Side-chain changes in a minibinder against a uracil-DNA glycosylase-like protein

The site on this target, a bacterial uracil-DNA glycosylase-like domain-containing protein, posed a problem of mixed chemistry. Phenylalanine, leucine and isoleucine side chains lay beside loops rich in charged and polar groups, so a binder had to cover the greasy surface without leaving its polar neighbours short of partners.

Target sequence: MKISEIFIQSLKIRDYLKKQNDFSENPIDSSLLPVPSFRITNKIKLIILGQDPTVKKENSRQKIEYTLNLDRSGALKNYISKICEQLGIDFENIYVTNVIKYFYTEPPKRTFHVLQSHLPKNLELLINEISYYPHIPIITLGLPVLQLLTDEEAQVNYYWAYNNKTRQTSGNFKFCHAEDNKLKRDFFPLPHQPSVNKGFYKNTVGEYLKFILKKIK

Starting binder, 67 residues: SIAKILEEAMESPNPEEKLEELIEALDKKEKESDDEAAKVDIKLLKRVLKAMLKEFKIWKEEDEDEE

The binder met the site with helices 1 and 3. All structures and outcomes were computed, and none was measured at the bench. Each variant was made from, and compared with, the best design so far, called the template.

1. I58F enlarged a helix 3 isoleucine that rested against target T41. Predicted affinity fell, and the starting design remained the template. The variant could not be placed reliably on the target, but an aromatic ring may have been too bulky beside this loop.

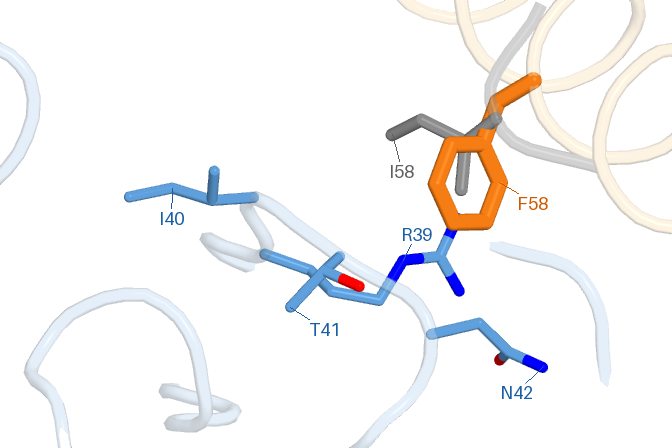
I58F beside target R39, I40, T41 and N42, with the old side chain gray, the new one orange and target residues blue. The close-ups each come from a single predicted structure, whose polar contacts are dashed; a bond that most other predictions lack is treated as absent in the text.

2. M10F replaced a helix 1 methionine that only grazed target S4 and I8. The change was predicted to be tolerated, but brought no gain and was not kept. The modelled pose was too uncertain to show whether the ring found a partner.

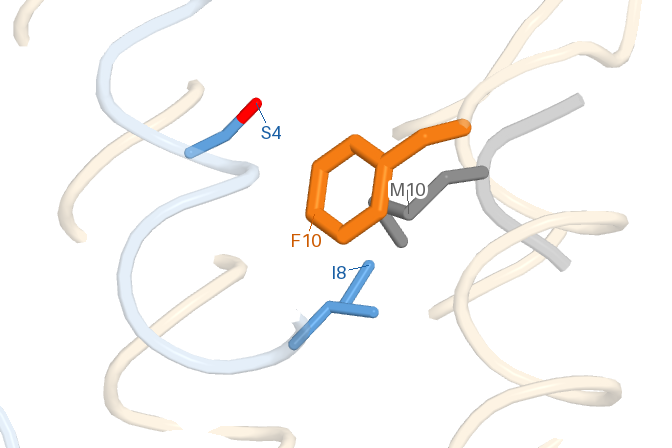
M10F with target S4 and I8.

3. R47L and A51E came together in helix 3. The arginine had formed a salt bridge with target E65 and a hydrogen bond to the backbone of target Q62, while the alanine lay against target Y66. The pair was predicted to be damaging and was dropped. No dependable pose emerged. Leucine's inability to make those polar bonds, or a new acid near target E65, could have been responsible.

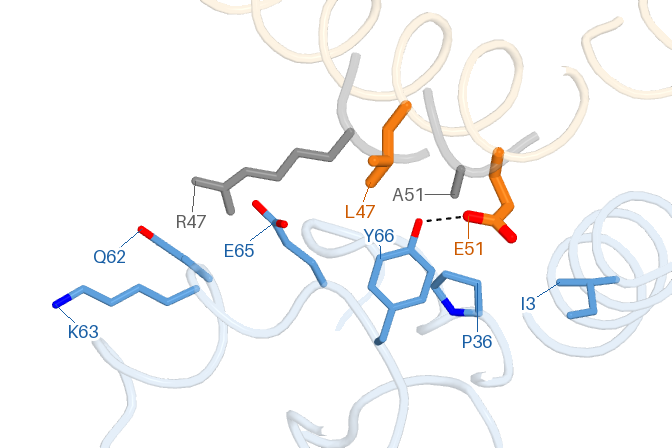
R47L and A51E among target P36, Q62, E65 and Y66.

4. E62D shortened a glutamate, late in helix 3, that touched target N42 and hydrogen-bonded to its backbone. Predicted affinity held steady, and the template stayed. The aspartate still met N42 and hydrogen-bonded to it, suggesting that either length of acid could serve.

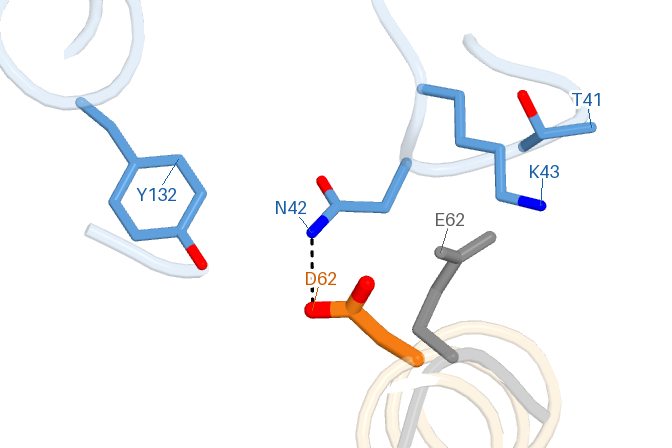
E62D near target T41, N42, K43 and Y132.

5. A51S and I58T put hydroxyl groups on the helix 3 positions facing target Y66 and T41, respectively. Predicted affinity dropped, and neither was retained. The complex was poorly defined. Both positions may prefer nonpolar side chains, since burying a hydroxyl costs it bonds to water, but their effects could not be separated.

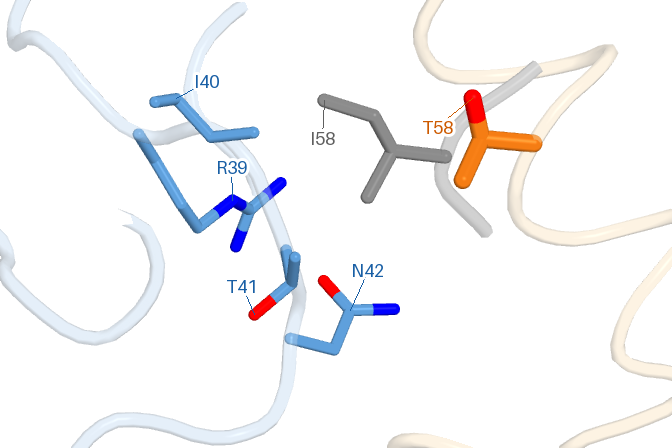
I58T with target R39, I40, T41 and N42.

6. D65E lengthened an acid at the end of helix 3 that made only glancing contact with target K43. This was predicted to be neutral and was not adopted. Keeping the charge at a peripheral position plausibly altered little, although no reliable geometry supported that reading.

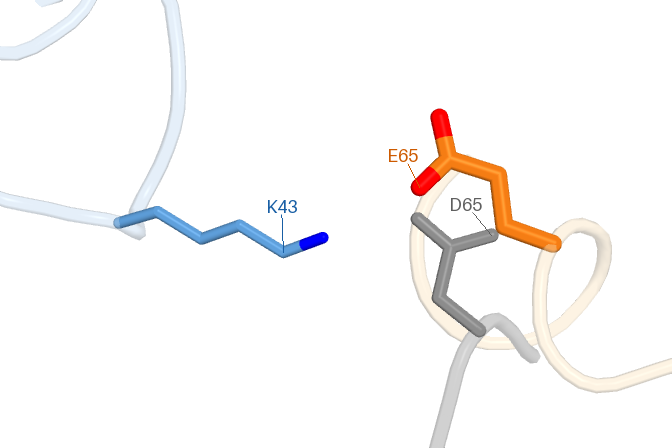
D65E, laid onto the earlier design's pose, beside target K43.

7. R47Y and E62L exchanged two charged helix 3 residues, the arginine that engaged target Q62 and E65 and the glutamate bonded to target N42. The variant lost predicted affinity and was set aside. Its contacts could not be assigned. As in variant 3, removing the positive charge opposite target E65 was a possible cause, though the second change may have contributed.

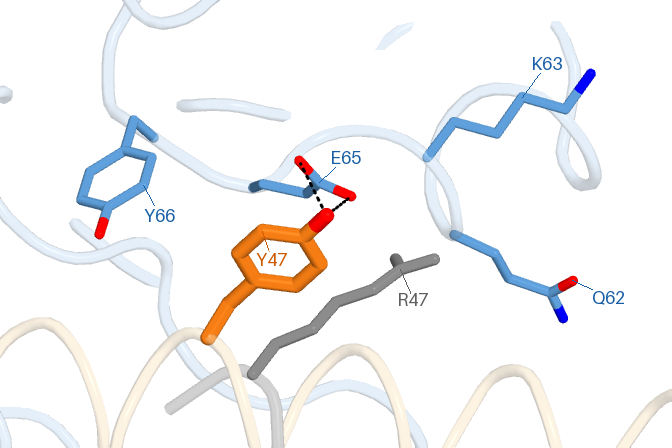
R47Y near target Q62, K63, E65 and Y66.

8. I2S and E62S placed serines where a helix 1 isoleucine had met target L11 and the helix 3 glutamate had met target N42. Together they were predicted to be tolerated, leaving the template in place. The binding mode was uncertain, but the result suggested that neither original side chain was essential.

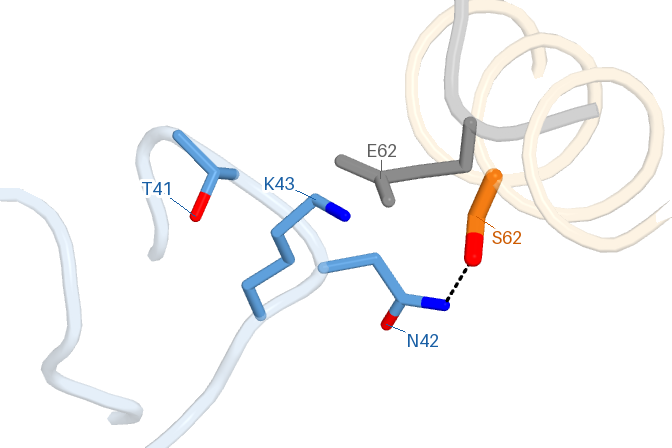
E62S with target T41, N42 and K43.

9. I58Q swapped the isoleucine against target T41 for a flexible amide. The prediction was for weaker binding, so the change was discarded. No trustworthy pose was obtained. With variants 1 and 5, this pointed to a preference for a medium-sized aliphatic side chain at binder position 58.

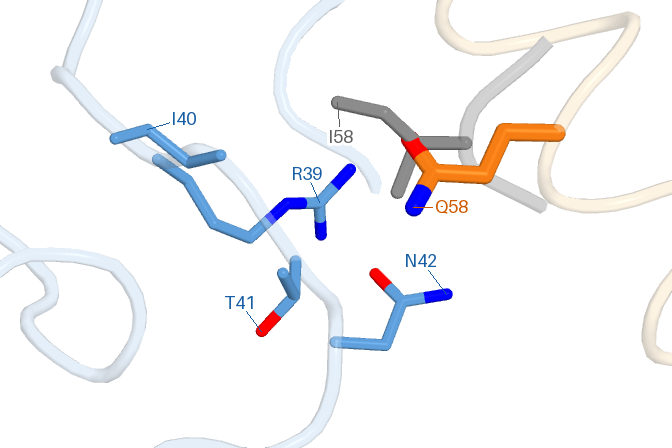
I58Q alongside target R39, I40, T41 and N42.

10. R47V and K54D removed two positive charges from helix 3, the arginine at target Q62 and E65 and a lysine that brushed target Y66. Predicted affinity fell, and both were dropped. The placement was again unresolved. Every variant lacking binder R47 had fared worse, which implicated its polar bonds, although each carried another change.

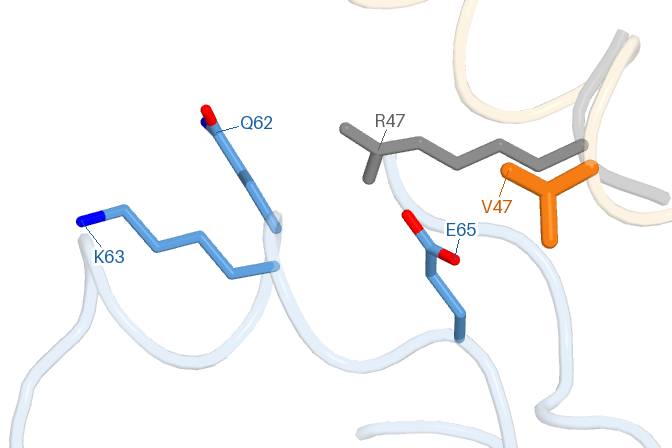
R47V beside target Q62, K63 and E65.

11. I2A trimmed the helix 1 contact with target L11, and E55N neutralized a helix 3 glutamate that lay on target I3 and paired with target R39. The combination was predicted to be damaging and went no further. There was no firm structure to inspect. Since serine had been tolerated at binder position 2 in variant 8, losing the salt bridge seemed the likelier cause.

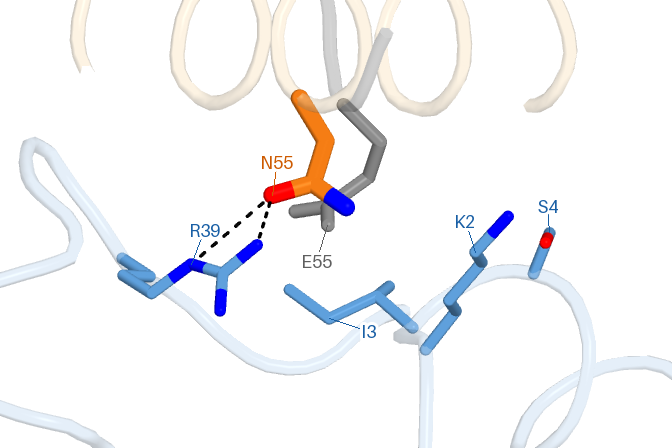
E55N among target K2, I3, S4 and R39.

12. E7Y replaced a helix 1 glutamate that touched target I8 and formed a salt bridge with target K12, while E62S replaced the one at target N42. Predicted affinity was about level, and the template stood. The tyrosine only skimmed target I8, and the serine scarcely reached N42. Binder M52 picked up target P36, but binder A3 and L45 lost target L11 and L33, respectively. The salt bridge appeared dispensable, though the contacts did not explain why these losses cost so little.

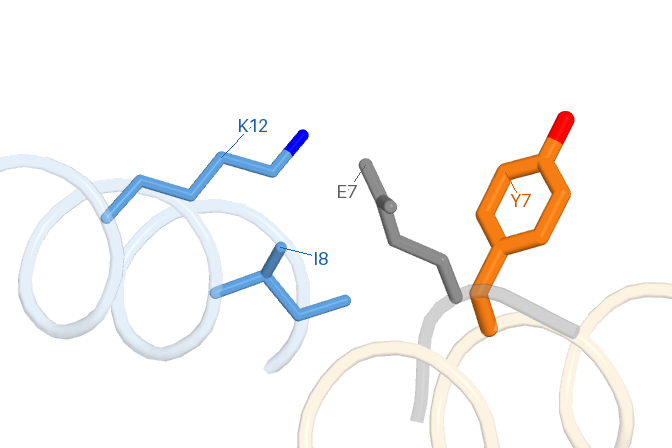
E7Y with target I8 and K12.

13. E7L removed the same glutamate from target I8 and K12, and M52F altered a helix 3 methionine lying against target S4 and F7. The pair was predicted to be tolerated and was not carried forward. The leucine made only faint contact, whereas the phenylalanine kept both of the methionine's partners. There seemed to be room for a ring beside target F7.

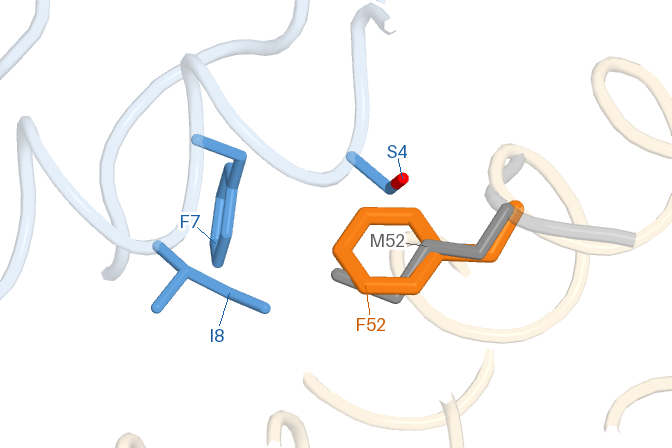
M52F near target S4, F7 and I8.

14. L44Q put an amide in place of a helix 3 leucine that leaned on target Q62. Predicted affinity rose, and this variant became the template. The glutamine lay against target L32 and L33 and hydrogen-bonded to the L33 backbone. That bond, which a leucine side chain cannot make, probably helped fix the helix against the loop.

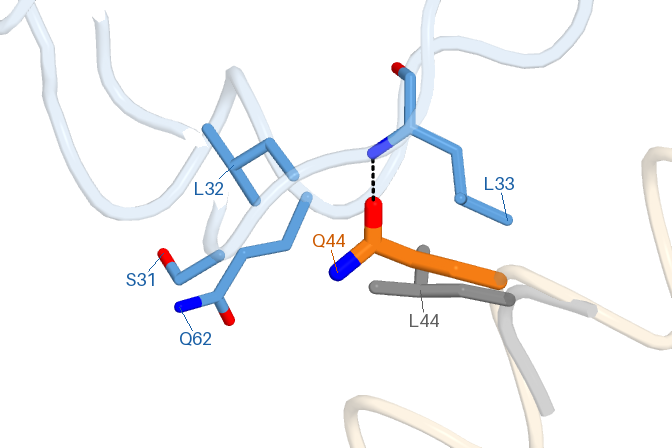
L44Q among target S31, L32, L33 and Q62.

15. E7D shortened the helix 1 acid paired with target K12, and E55S removed the helix 3 acid at target I3 and R39. Relative to the new template, they were predicted to be damaging, and neither was kept. The model offered no settled pose. Binder position 7 had accepted larger changes, so suspicion fell, as in variant 11, on the missing charge opposite target R39.

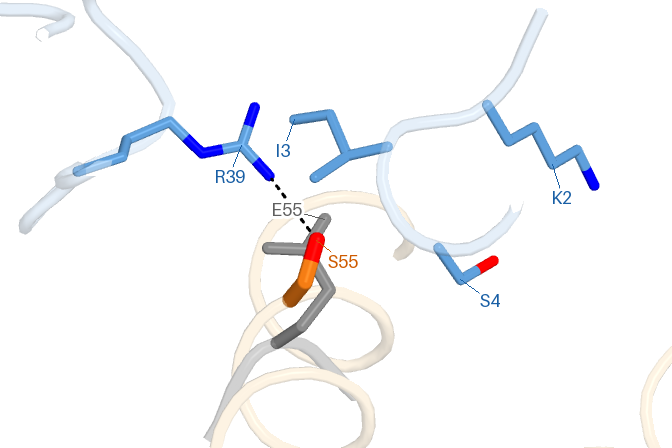
E55S with target K2, I3, S4 and R39.

16. E55D shortened the acid at target I3 and R39, and E62T replaced the glutamate hydrogen-bonded to target N42. Predicted affinity rose sharply, and both changes entered the template. The aspartate kept the salt bridge and the I3 contact while adding a hydrogen bond to the I3 backbone. The threonine touched N42 without a hydrogen bond. Binder F56 now reached target K2, and binder I58 gained packing against target I40 and T41. The shorter acid may have let helix 3 sit closer, although neither change was tested alone.

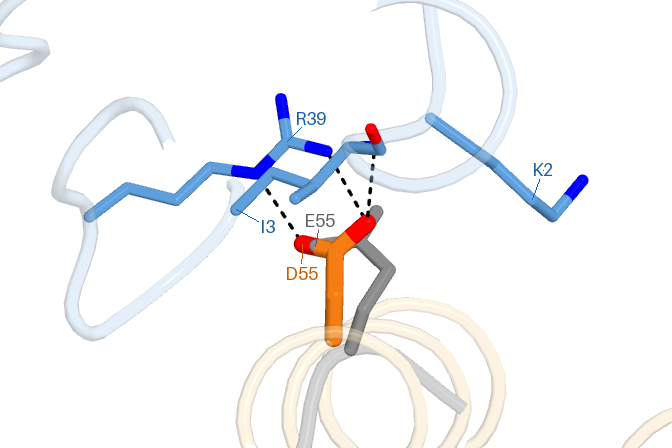
E55D beside target K2, I3 and R39.

17. M52F and W59M changed two helix 3 residues, the methionine on target S4 and F7 and a tryptophan on target K2 and N42. This pair was predicted to be advantageous and was carried forward. The phenylalanine retained the same partners, while the new methionine lay against target R39 and N42. Binder I2 gained target L33, and binder I58 lost a contact with target N42. M52F had brought no gain in variant 13, so a more pliable side chain at position 59 may have helped, but the templates and accompanying changes differed.

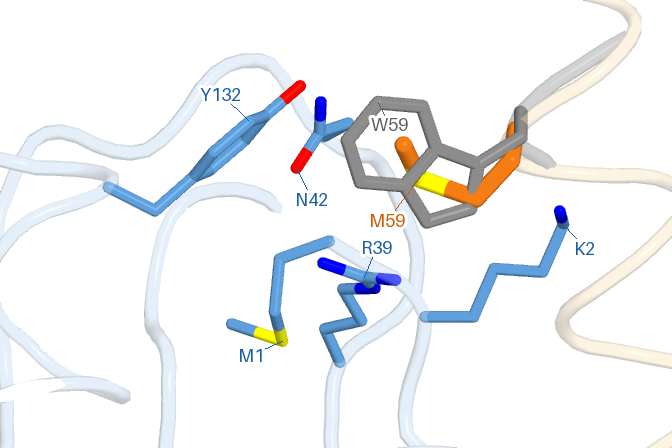
W59M among target M1, K2, R39, N42 and Y132.

18. K50R and K54R exchanged two helix 3 lysines, the first with no lasting target contact and the second just reaching target Y66. Predicted affinity was essentially unchanged, so the template was retained. Binder R50 found no stable partner, while binder R54 hydrogen-bonded to the backbone of target R39. The cost of ordering a long side chain may have offset that bond.

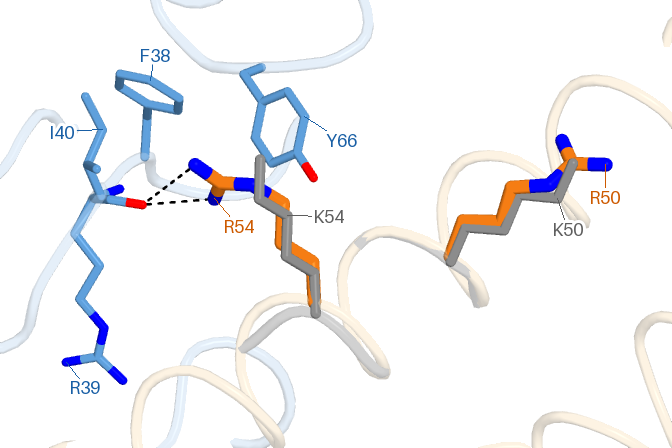
K54R and K50R with target F38, R39, I40 and Y66.

The best design overall was variant 17, carrying L44Q, M52F, E55D, W59M and E62T. Its predicted binding was far better than that of the starting design, and its interface was modelled with confidence.

Final binder: SIAKILEEAMESPNPEEKLEELIEALDKKEKESDDEAAKVDIKQLKRVLKAFLKDFKIMKETDEDEE

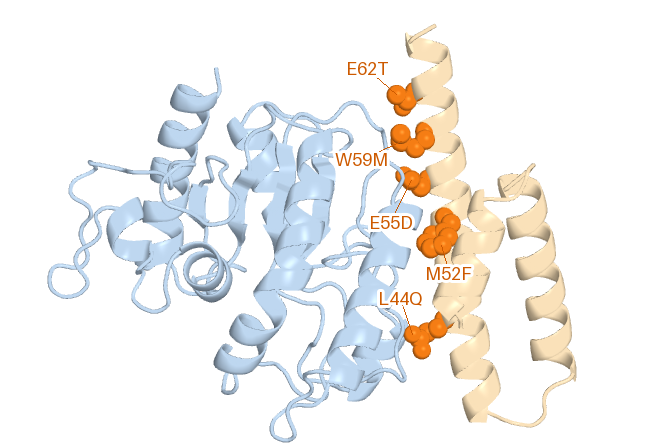
The final complex, with the target pale blue, the binder pale orange and side chains that differ from the start as orange spheres.

The predictions favored a nonpolar centre flanked by polar groups that reached the target's backbone. In the centre, binder I2, A3, L6, L45, V48 and F52 covered target F7, I8, L11 and L33, though most of these binder positions were never varied. Binder A51 fitted against target P36 and Y66, and isoleucine was preferred at binder position 58, against target I40 and T41.

Among the binder's polar positions, the predictions favored glutamine at 44 for the backbone of target L33, arginine at 47 for target Q62 and E65, and a short acid at 55 for target R39 and the I3 backbone. Of these, only the glutamine's benefit was isolated. Threonine at 62 and methionine at 59, both against target N42, were likewise favored only within pairs.

The changes to avoid, by these predictions, were an aromatic or polar residue at binder position 58 and, on the evidence of paired changes, loss of the charge at 47 or 55 or a polar residue at 51. Binder positions 7, 10, 50, 62 and 65 appeared more forgiving, and an extra hydrogen bond did not always raise predicted affinity.